Designing a minibinder against RNA polymerase subunit sigma-24

A phenylalanine with arginines for neighbours marks this site on RNA polymerase subunit sigma-24, from an unclassified Nitrospirota bacterium. The site is mostly helical, mixing leucines and isoleucines with charged side chains. Every structure and binding effect here is a computed estimate, and none has been measured.

Target sequence: MAPEERDLVRAARSGDDDAFGRLVEKTQSRLVRLIRGIVRDDDEAMDLVQETYIKAHRSLDTFREGSAFGTWLHRIGVNAAIDHLRKRSAFSPASLEDAGSWEGGGEDPAGTSGRPTPDRLLEGEEAGKAIRRALESMPPEHKATILLRELEGLSYDEIAEITGAAVGTVMSRLFYVRRKLRDALREHR

The starting binder, 63 residues long: NKEELNKEIFKLIDKFVALYYELRFSEDKDEKEELKKKLEEVEKKLYKALEERDEIDKKEAKK

Predicted starting complex, target first:
Amino acid sequence: MAPEERDLVRAARSGDDDAFGRLVEKTQSRLVRLIRGIVRDDDEAMDLVQETYIKAHRSLDTFREGSAFGTWLHRIGVNAAIDHLRKRSAFSPASLEDAGSWEGGGEDPAGTSGRPTPDRLLEGEEAGKAIRRALESMPPEHKATILLRELEGLSYDEIAEITGAAVGTVMSRLFYVRRKLRDALREHR
Amino acid sequence: NKEELNKEIFKLIDKFVALYYELRFSEDKDEKEELKKKLEEVEKKLYKALEERDEIDKKEAKK
Repeated sequence: MAPEERDLVRAARSGDDDAFGRLVEKTQSRLVRLIRGIVRDDDEAMDLVQETYIKAHRSLDTFREGSAFGTWLHRIGVNAAIDHLRKRSAFSPASLEDAGSWEGGGEDPAGTSGRPTPDRLLEGEEAGKAIRRALESMPPEHKATILLRELEGLSYDEIAEITGAAVGTVMSRLFYVRRKLRDALREHR
Repeated sequence: NKEELNKEIFKLIDKFVALYYELRFSEDKDEKEELKKKLEEVEKKLYKALEERDEIDKKEAKK
């Protein structure tokens, strides 16, 4: 942890709210991007970011200066986001069965053929849509893992610490995600 | 060879994911346009690599 950051943490622990505000300023942009990548809804993401800072502030005495503040903060935020998505999924297992496959809106527009017309041509952001759909179908831990790796550039050890997983699990999750994305893009073309 | 092609495909997928999220979170119109061009270039390379892999898979399936 950088010396300047360590000084801010120690001041914030002693009740210096301006020091905590400085920690928020230094970390907010990255935390927001991370949480928005994990959850779809921007309003839910901003609520989770706020929840994350509230939890971090309350738990600051438990932060160990051996690790970076940003890494510790991201652990809190990732866990909150995963818990949020799990609660939403558990709340609607019957809804998932009733929704079965959302086929009417995505594949068969009203009043037209029931068959998609996939040309080999891509228009605009079609590959991006395939990637987004594949990522959204994955368990939250897998989505968080690829985002931490590719968006934040974190090492496997850092990702393991944030997600509470063994390094081997991080590697397996990355391989799984990359394979699923490859397969999704093969089918889309 | 097939192993090297798989490594290239995964590198391109990683680059695509990174660019896709950079584009999603960008608020600058000129930056978005630059990112779209980069994404299209990576996409072309990715589909070319996927086509090469499909040809190898087809040849192996005939055995």

The binder meets the target with two helices. The first supplies aromatic residues, including F10, F16, Y20, Y21 and F25, while the second lays L46, Y47 and L50 against the target's L185. Each step makes substitutions in the binder and is compared with the parent sequence, the best design up to that point.

Do F to L at position 16 and E to W at position 22 improve complementarity with the target? Result: No, predicted binding worsens greatly. In the parent, both sit on the first helix, F16 against the target's G128 and I131, and E22 in a salt bridge with its R33. The variant cannot be placed reliably. A smaller hydrophobic side chain or the lost charge pair could each be responsible.

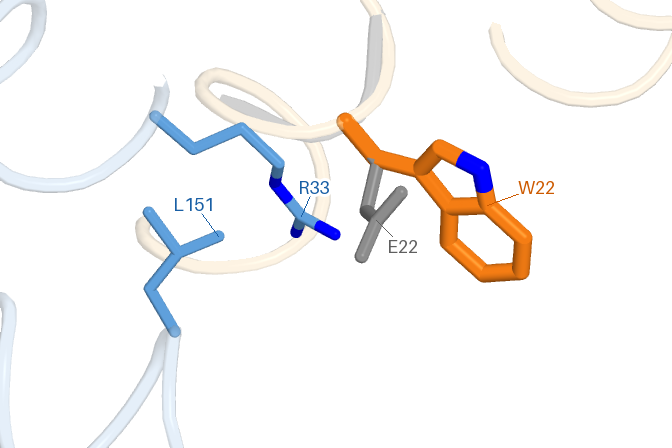
E to W at position 22 near R33 and L151, with the variant laid onto the earlier pose, the old side chain gray, the new one orange and target residues blue. Here and below, any dashes link polar atoms that lie close in one sampled model; only those that persist from model to model count as bonds in the text.

Is binding enhanced by R to E at position 24 with D to R at position 57? Result: Yes, it is predicted to be enhanced. On the first helix, R24 gives up a hydrogen bond to the backbone of the target's R36, and E24 forms a salt bridge with the target's R132. On the second, position 57 trades a salt bridge with the target's R186 for a like charge nearby. The binder's R53 gains contact with R182, while its D54 loses a bridge to R189. An acid seems well suited to the arginines around position 24, but the credit cannot be divided. Both substitutions enter the parent sequence.

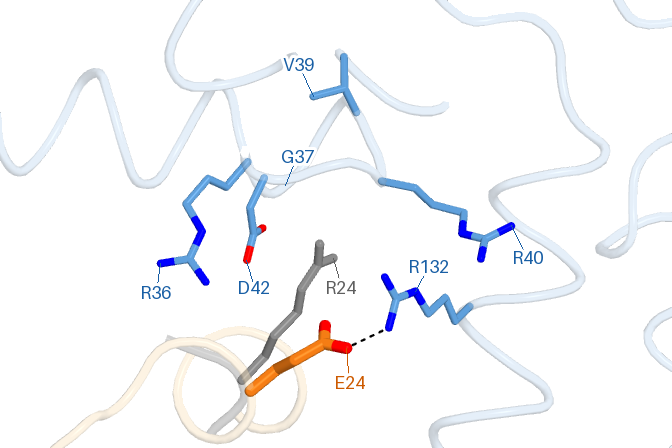
R to E at position 24, with the target's R36, R40 and R132.

Would R to E at position 57 be a step backward? Result: Yes, modelled binding worsens sharply. E57 replaces the like-charge encounter with a salt bridge to the target's R186, which looks favorable, although the binder's R53 loses contact with R182. These contacts do not readily explain so large a drop. R57 stays.

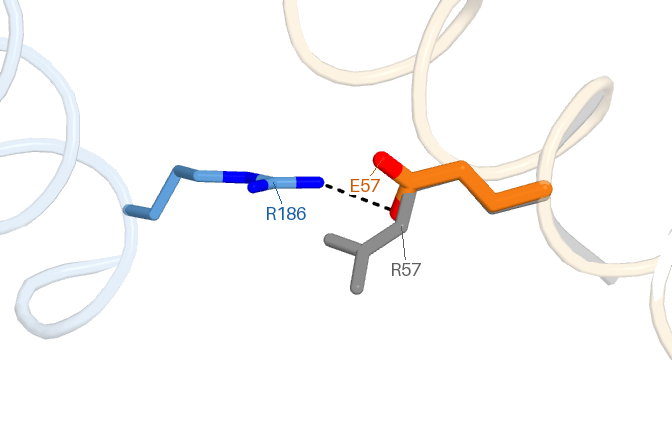
R to E at position 57, beside the target's R186.

Do F to H at position 10 and D to K at position 54 give a better fit? Result: No, computed binding is much worse. The parent's F10 rests against the target's F175, R178 and R179, and its D54 pairs with R186. No dependable pose emerges for the variant. Histidine is smaller and more polar, and lysine reverses the charge facing an arginine, so either may be costly.

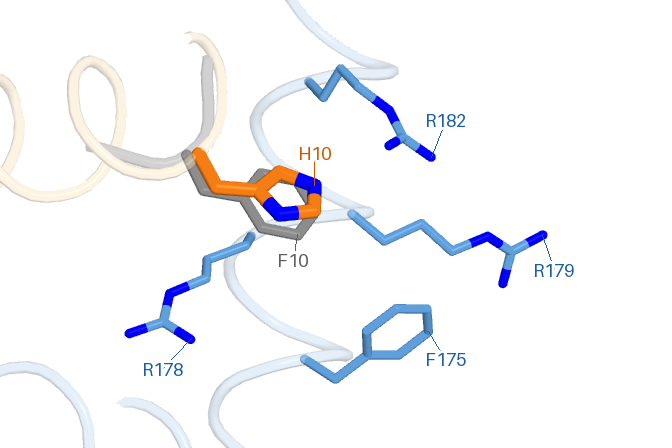
F to H at position 10, among the target's F175, R178, R179 and R182.

Is binding enhanced by E to A at position 24 with F to N at position 25? Result: No, it is predicted to be greatly diminished. Beforehand, E24 pairs with the target's R132 and F25 covers its R33, R36 and G37. Afterward, the binder's position is uncertain. A charge and a hydrophobic surface disappear together, so their separate costs are unknown.

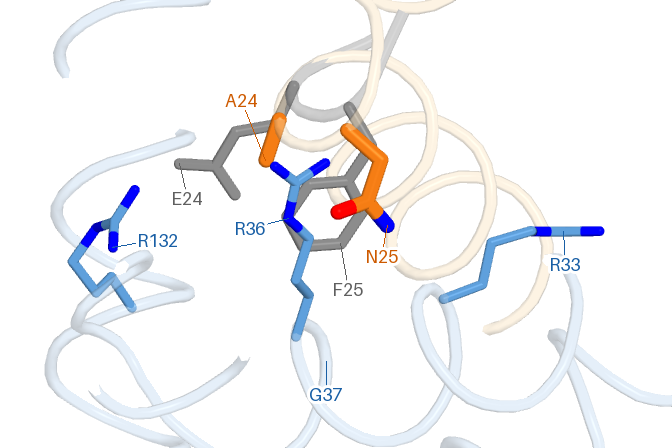
E to A at position 24 and F to N at position 25, near the target's R33, R36, G37 and R132.

Would Y to L at position 20 set this binder back? Result: No, the prediction is a step forward. In the first helix, Y20 lies against the target's G128 and R132, whereas L20 meets G128 and I131. Glycine leaves a shallow hollow on a helix, and a compact leucine plausibly fits there while reaching the nonpolar isoleucine. L20 joins the parent sequence.

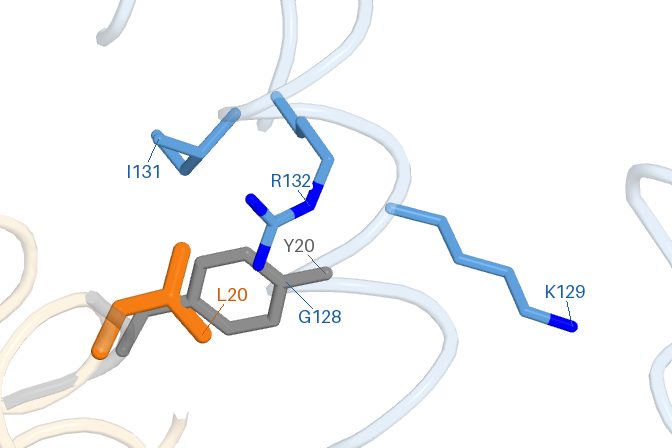
Y to L at position 20, with the target's G128, I131 and R132.

Do F to W at position 10 and L to T at position 20 improve complementarity? Result: No, expected binding falls steeply. The parent's F10 touches the target's F175, R178, R179 and R182, and its L20 touches G128 and I131. The variant has no trustworthy placement. Tryptophan may be too bulky, or threonine too short and polar, and this pairing cannot distinguish the two.

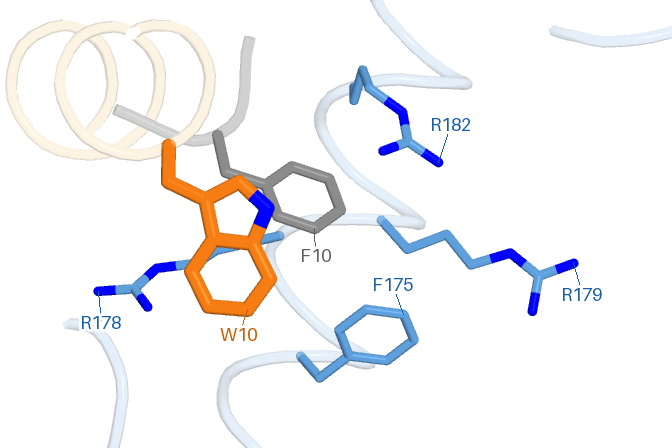
F to W at position 10, beside the target's F175, R178, R179 and R182.

Does F to L at position 25 enhance binding? Result: No, predicted binding is essentially unaltered. Like F25, L25 lies along the target's R33 and R36. It also reaches the target's L151, as does the binder's E22, with no evident benefit. The nonpolar stems of these arginines apparently accept an aliphatic partner as readily as a ring. The parent keeps F25.

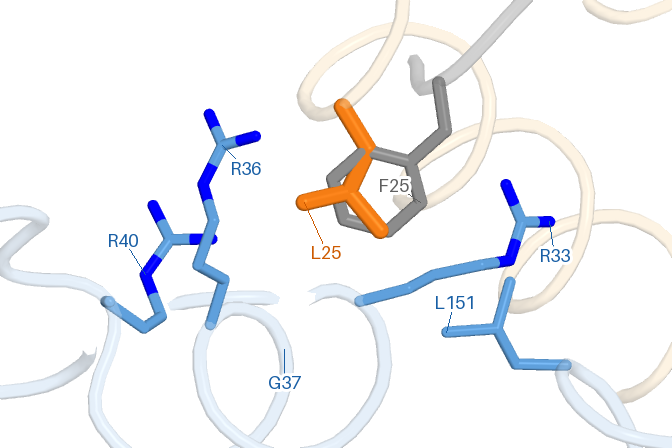
F to L at position 25, near the target's R33, R36 and L151.

Would F to A at position 10 be a step backward? Result: Yes, a large one in the prediction. Where the ring meets the target's F175, R178, R179 and R182, alanine only grazes R178. A new contact between the binder's L23 and the target's L122 does not compensate. This single substitution suggests that the ring provides packing the interface depends on.

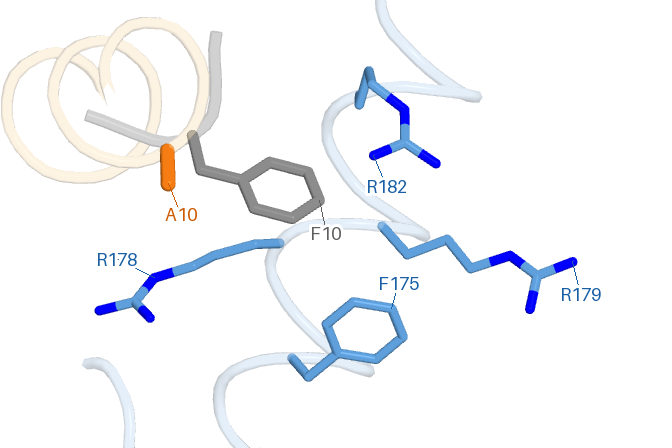
F to A at position 10, with the target's F175, R178, R179 and R182.

Does D to Y at position 14 make the surfaces more complementary? Result: No, modelled binding worsens greatly. D14, on the first helix, forms a salt bridge with the target's R178 while lying against its like-charged E150. With tyrosine, the complex cannot be modelled with confidence. Losing the bridge and adding bulk probably outweigh any relief from repulsion.

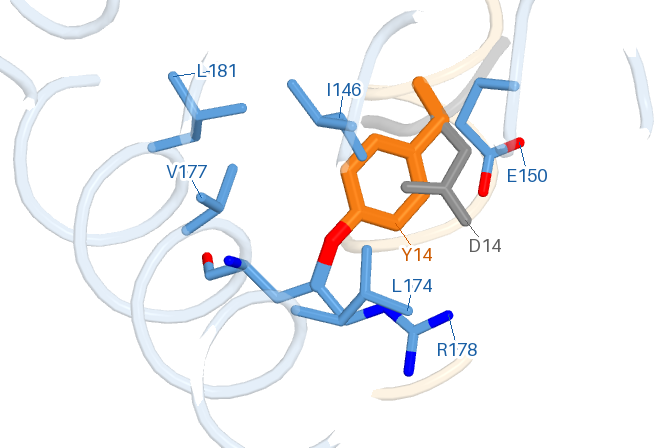
D to Y at position 14, near the target's E150 and R178.

Is binding enhanced by F to L at position 25 with E to K at position 40? Result: No, computed binding is about the same. L25 preserves the phenylalanine's contacts with the target's R33 and R36. Position 40, on the binder's second helix, has no persistent target contact with either charge, which likely explains its tolerance. Neither substitution is kept.

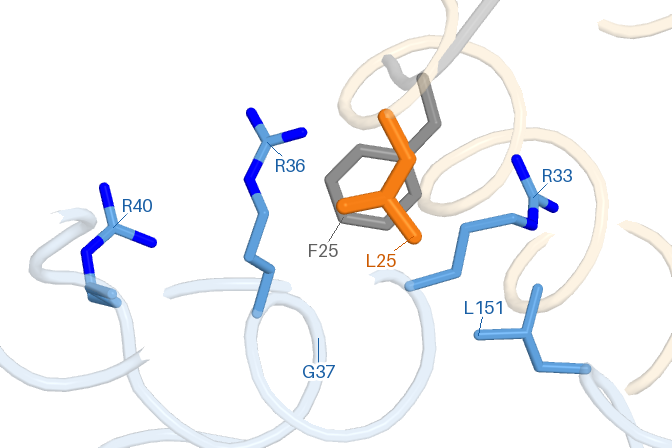
F to L at position 25, with the target's R33, R36 and R40.

Would L to I at position 20 and Y to F at position 21 be a step backward? Result: No, the prediction is more like standing still. I20 retains the target's G128 and I131 and adds a backbone hydrogen bond to R132. F21 meets the same G37, L135, L147 and L151 as Y21, suggesting that the hydroxyl is dispensable in this nonpolar patch. Elsewhere, the binder's E51 gains a salt bridge with R189, and its F16 loses contact with G128. The parent is unchanged.

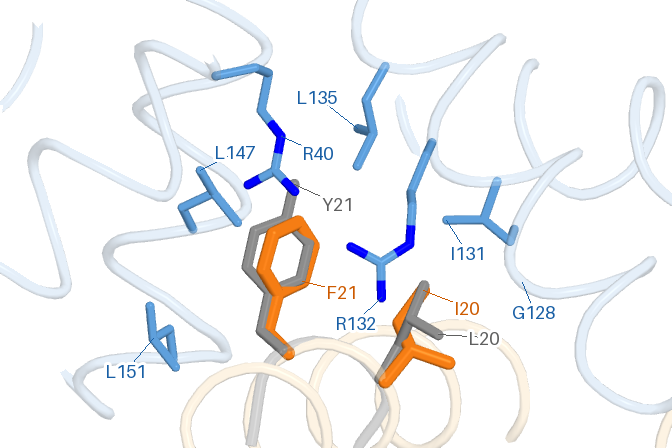
L to I at position 20 and Y to F at position 21, among the target's G128, I131, L135, L147 and L151.

Does F to W at position 10, by itself, improve the fit? Result: No, predicted binding is far worse. W10 keeps the target's R178 and R179 but loses F175 and R182. The binder's I9 and R53 also lose R182, although its E51 gains a bridge to R189. The larger ring seems unable to sit as phenylalanine does, disturbing nearby packing.

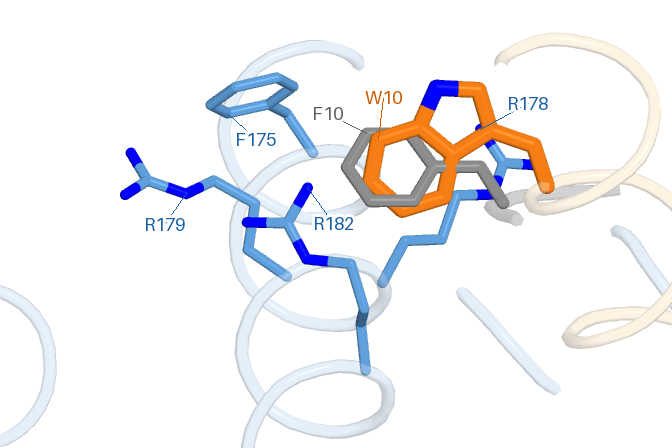
F to W at position 10, against the target's F175, R178, R179 and R182.

Is binding enhanced by the variant with E to D at position 51? Result: Yes, it is enhanced in the model. E51, on the second helix, has no lasting target contact, but D51 forms a salt bridge with the target's R186. The binder's L50 also gains a backbone hydrogen bond to that arginine. The charge is the same, so the shorter side chain presumably positions it better. D51 is carried forward.

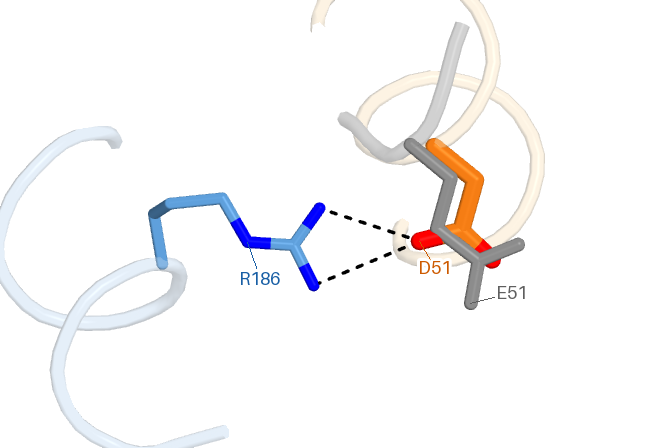
E to D at position 51, beside the target's R186.

Would F to Y at position 10 with E to R at position 24 be a setback? Result: Yes, expected binding worsens sharply. Y10 keeps the target's F175, R178 and R179, and adds packing and a hydrogen bond with R182. R24 gives up the glutamate's salt bridges to the target's R40 and R132 and merely brushes R40, while the binder's L20 loses R132. The charge reversal is the likelier cause, though tyrosine is not tested alone.

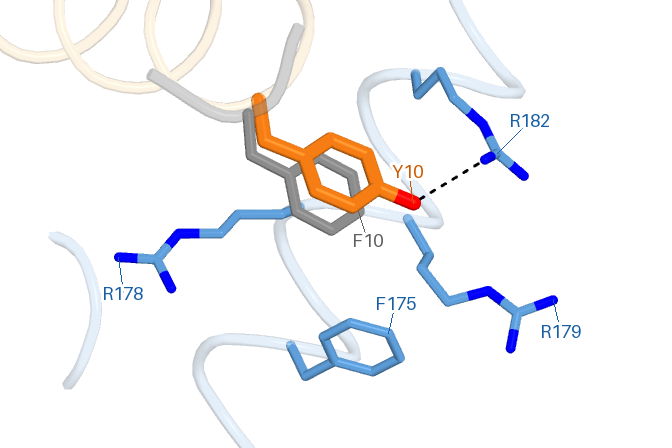
F to Y at position 10, with the target's F175, R178, R179 and R182.

Does Y to M at position 21 improve complementarity? Result: No, predicted binding drops greatly. Y21 spans the target's G37, L135, L147 and L151, and with methionine no reliable arrangement is found. Since phenylalanine is tolerated here, a broad, rigid ring probably supplies something a flexible hydrophobic chain cannot.

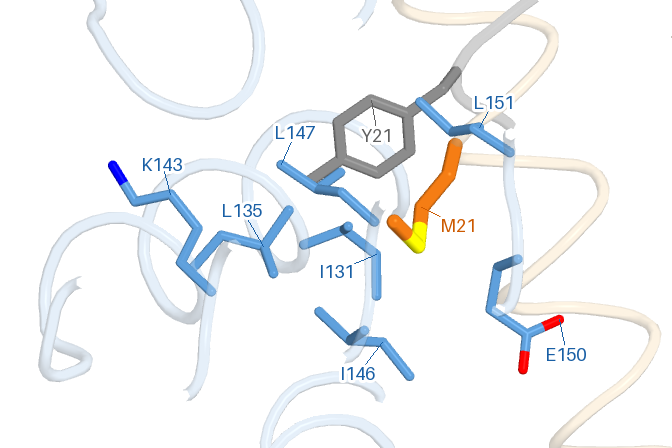
Y to M at position 21, near the target's L135, L147 and L151.

Is binding enhanced by F to Y at position 16 with Y to M at position 21? Result: No, computed binding is much diminished. The binder adopts a different pose. Position 16 leaves the target's A127, G128 and I131 for L185, while M21 keeps L135 and L147 but exchanges G37 and L151 for I146 and E150. Methionine fares badly alone too, so the effect of Y16 remains unclear.

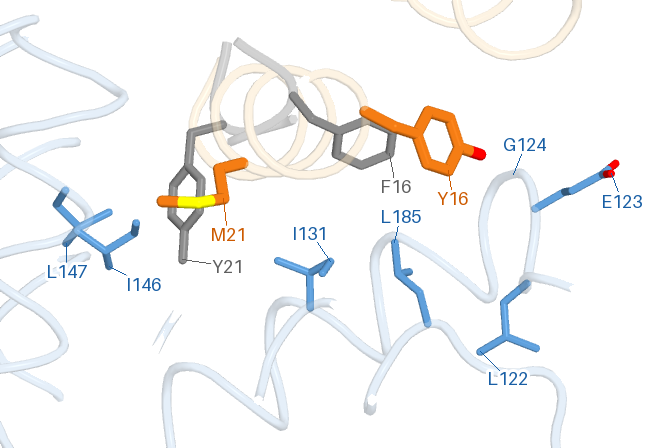
F to Y at position 16 and Y to M at position 21, with the target's I131, I146, L147 and L185.

The best design overall carries Y to L at position 20, R to E at position 24, E to D at position 51 and D to R at position 57. It is predicted to bind far better than the starting binder, with a confidently modelled interface.

Its sequence: NKEELNKEIFKLIDKFVALLYELEFSEDKDEKEELKKKLEEVEKKLYKALDERDEIRKKEAKK

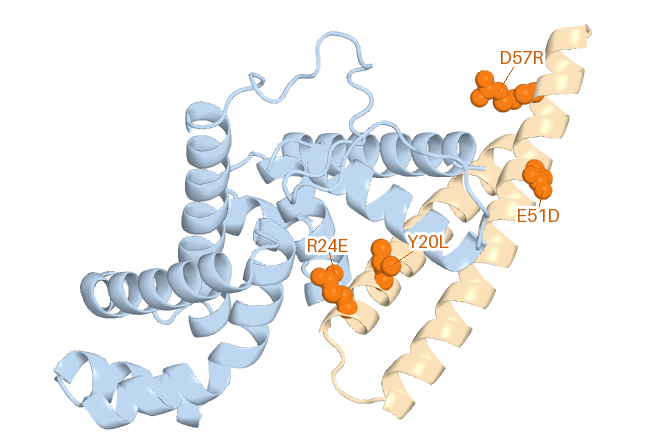
The whole final complex, with the target pale blue, the binder pale orange and the side chains that differ from the start as orange spheres.

For this target, the predictions favor a hydrophobic first helix with well-placed acids. They favor phenylalanine at binder position 10 against the target's F175 and its neighbouring arginines, leucine or isoleucine at 20 over G128 and I131, and an aromatic ring at 21 against L135, L147 and L151. Position 25 accepts phenylalanine or leucine. The binder's F16 is changed only alongside other substitutions, and its I9, I13, L46, Y47 and L50 contribute contacts but go untested.

Among charged residues, the predictions favor aspartate at 14 facing the target's R178, glutamate at 24 between R40 and R132, and aspartate at 51 joining the binder's D54 at R186. They argue against alanine or tryptophan at 10, tyrosine at 14 and methionine at 21, and less conclusively against removing the acids at 24 and 54. An extra salt bridge is no guarantee of better predicted binding: at position 57, arginine is favored over a glutamate that makes one.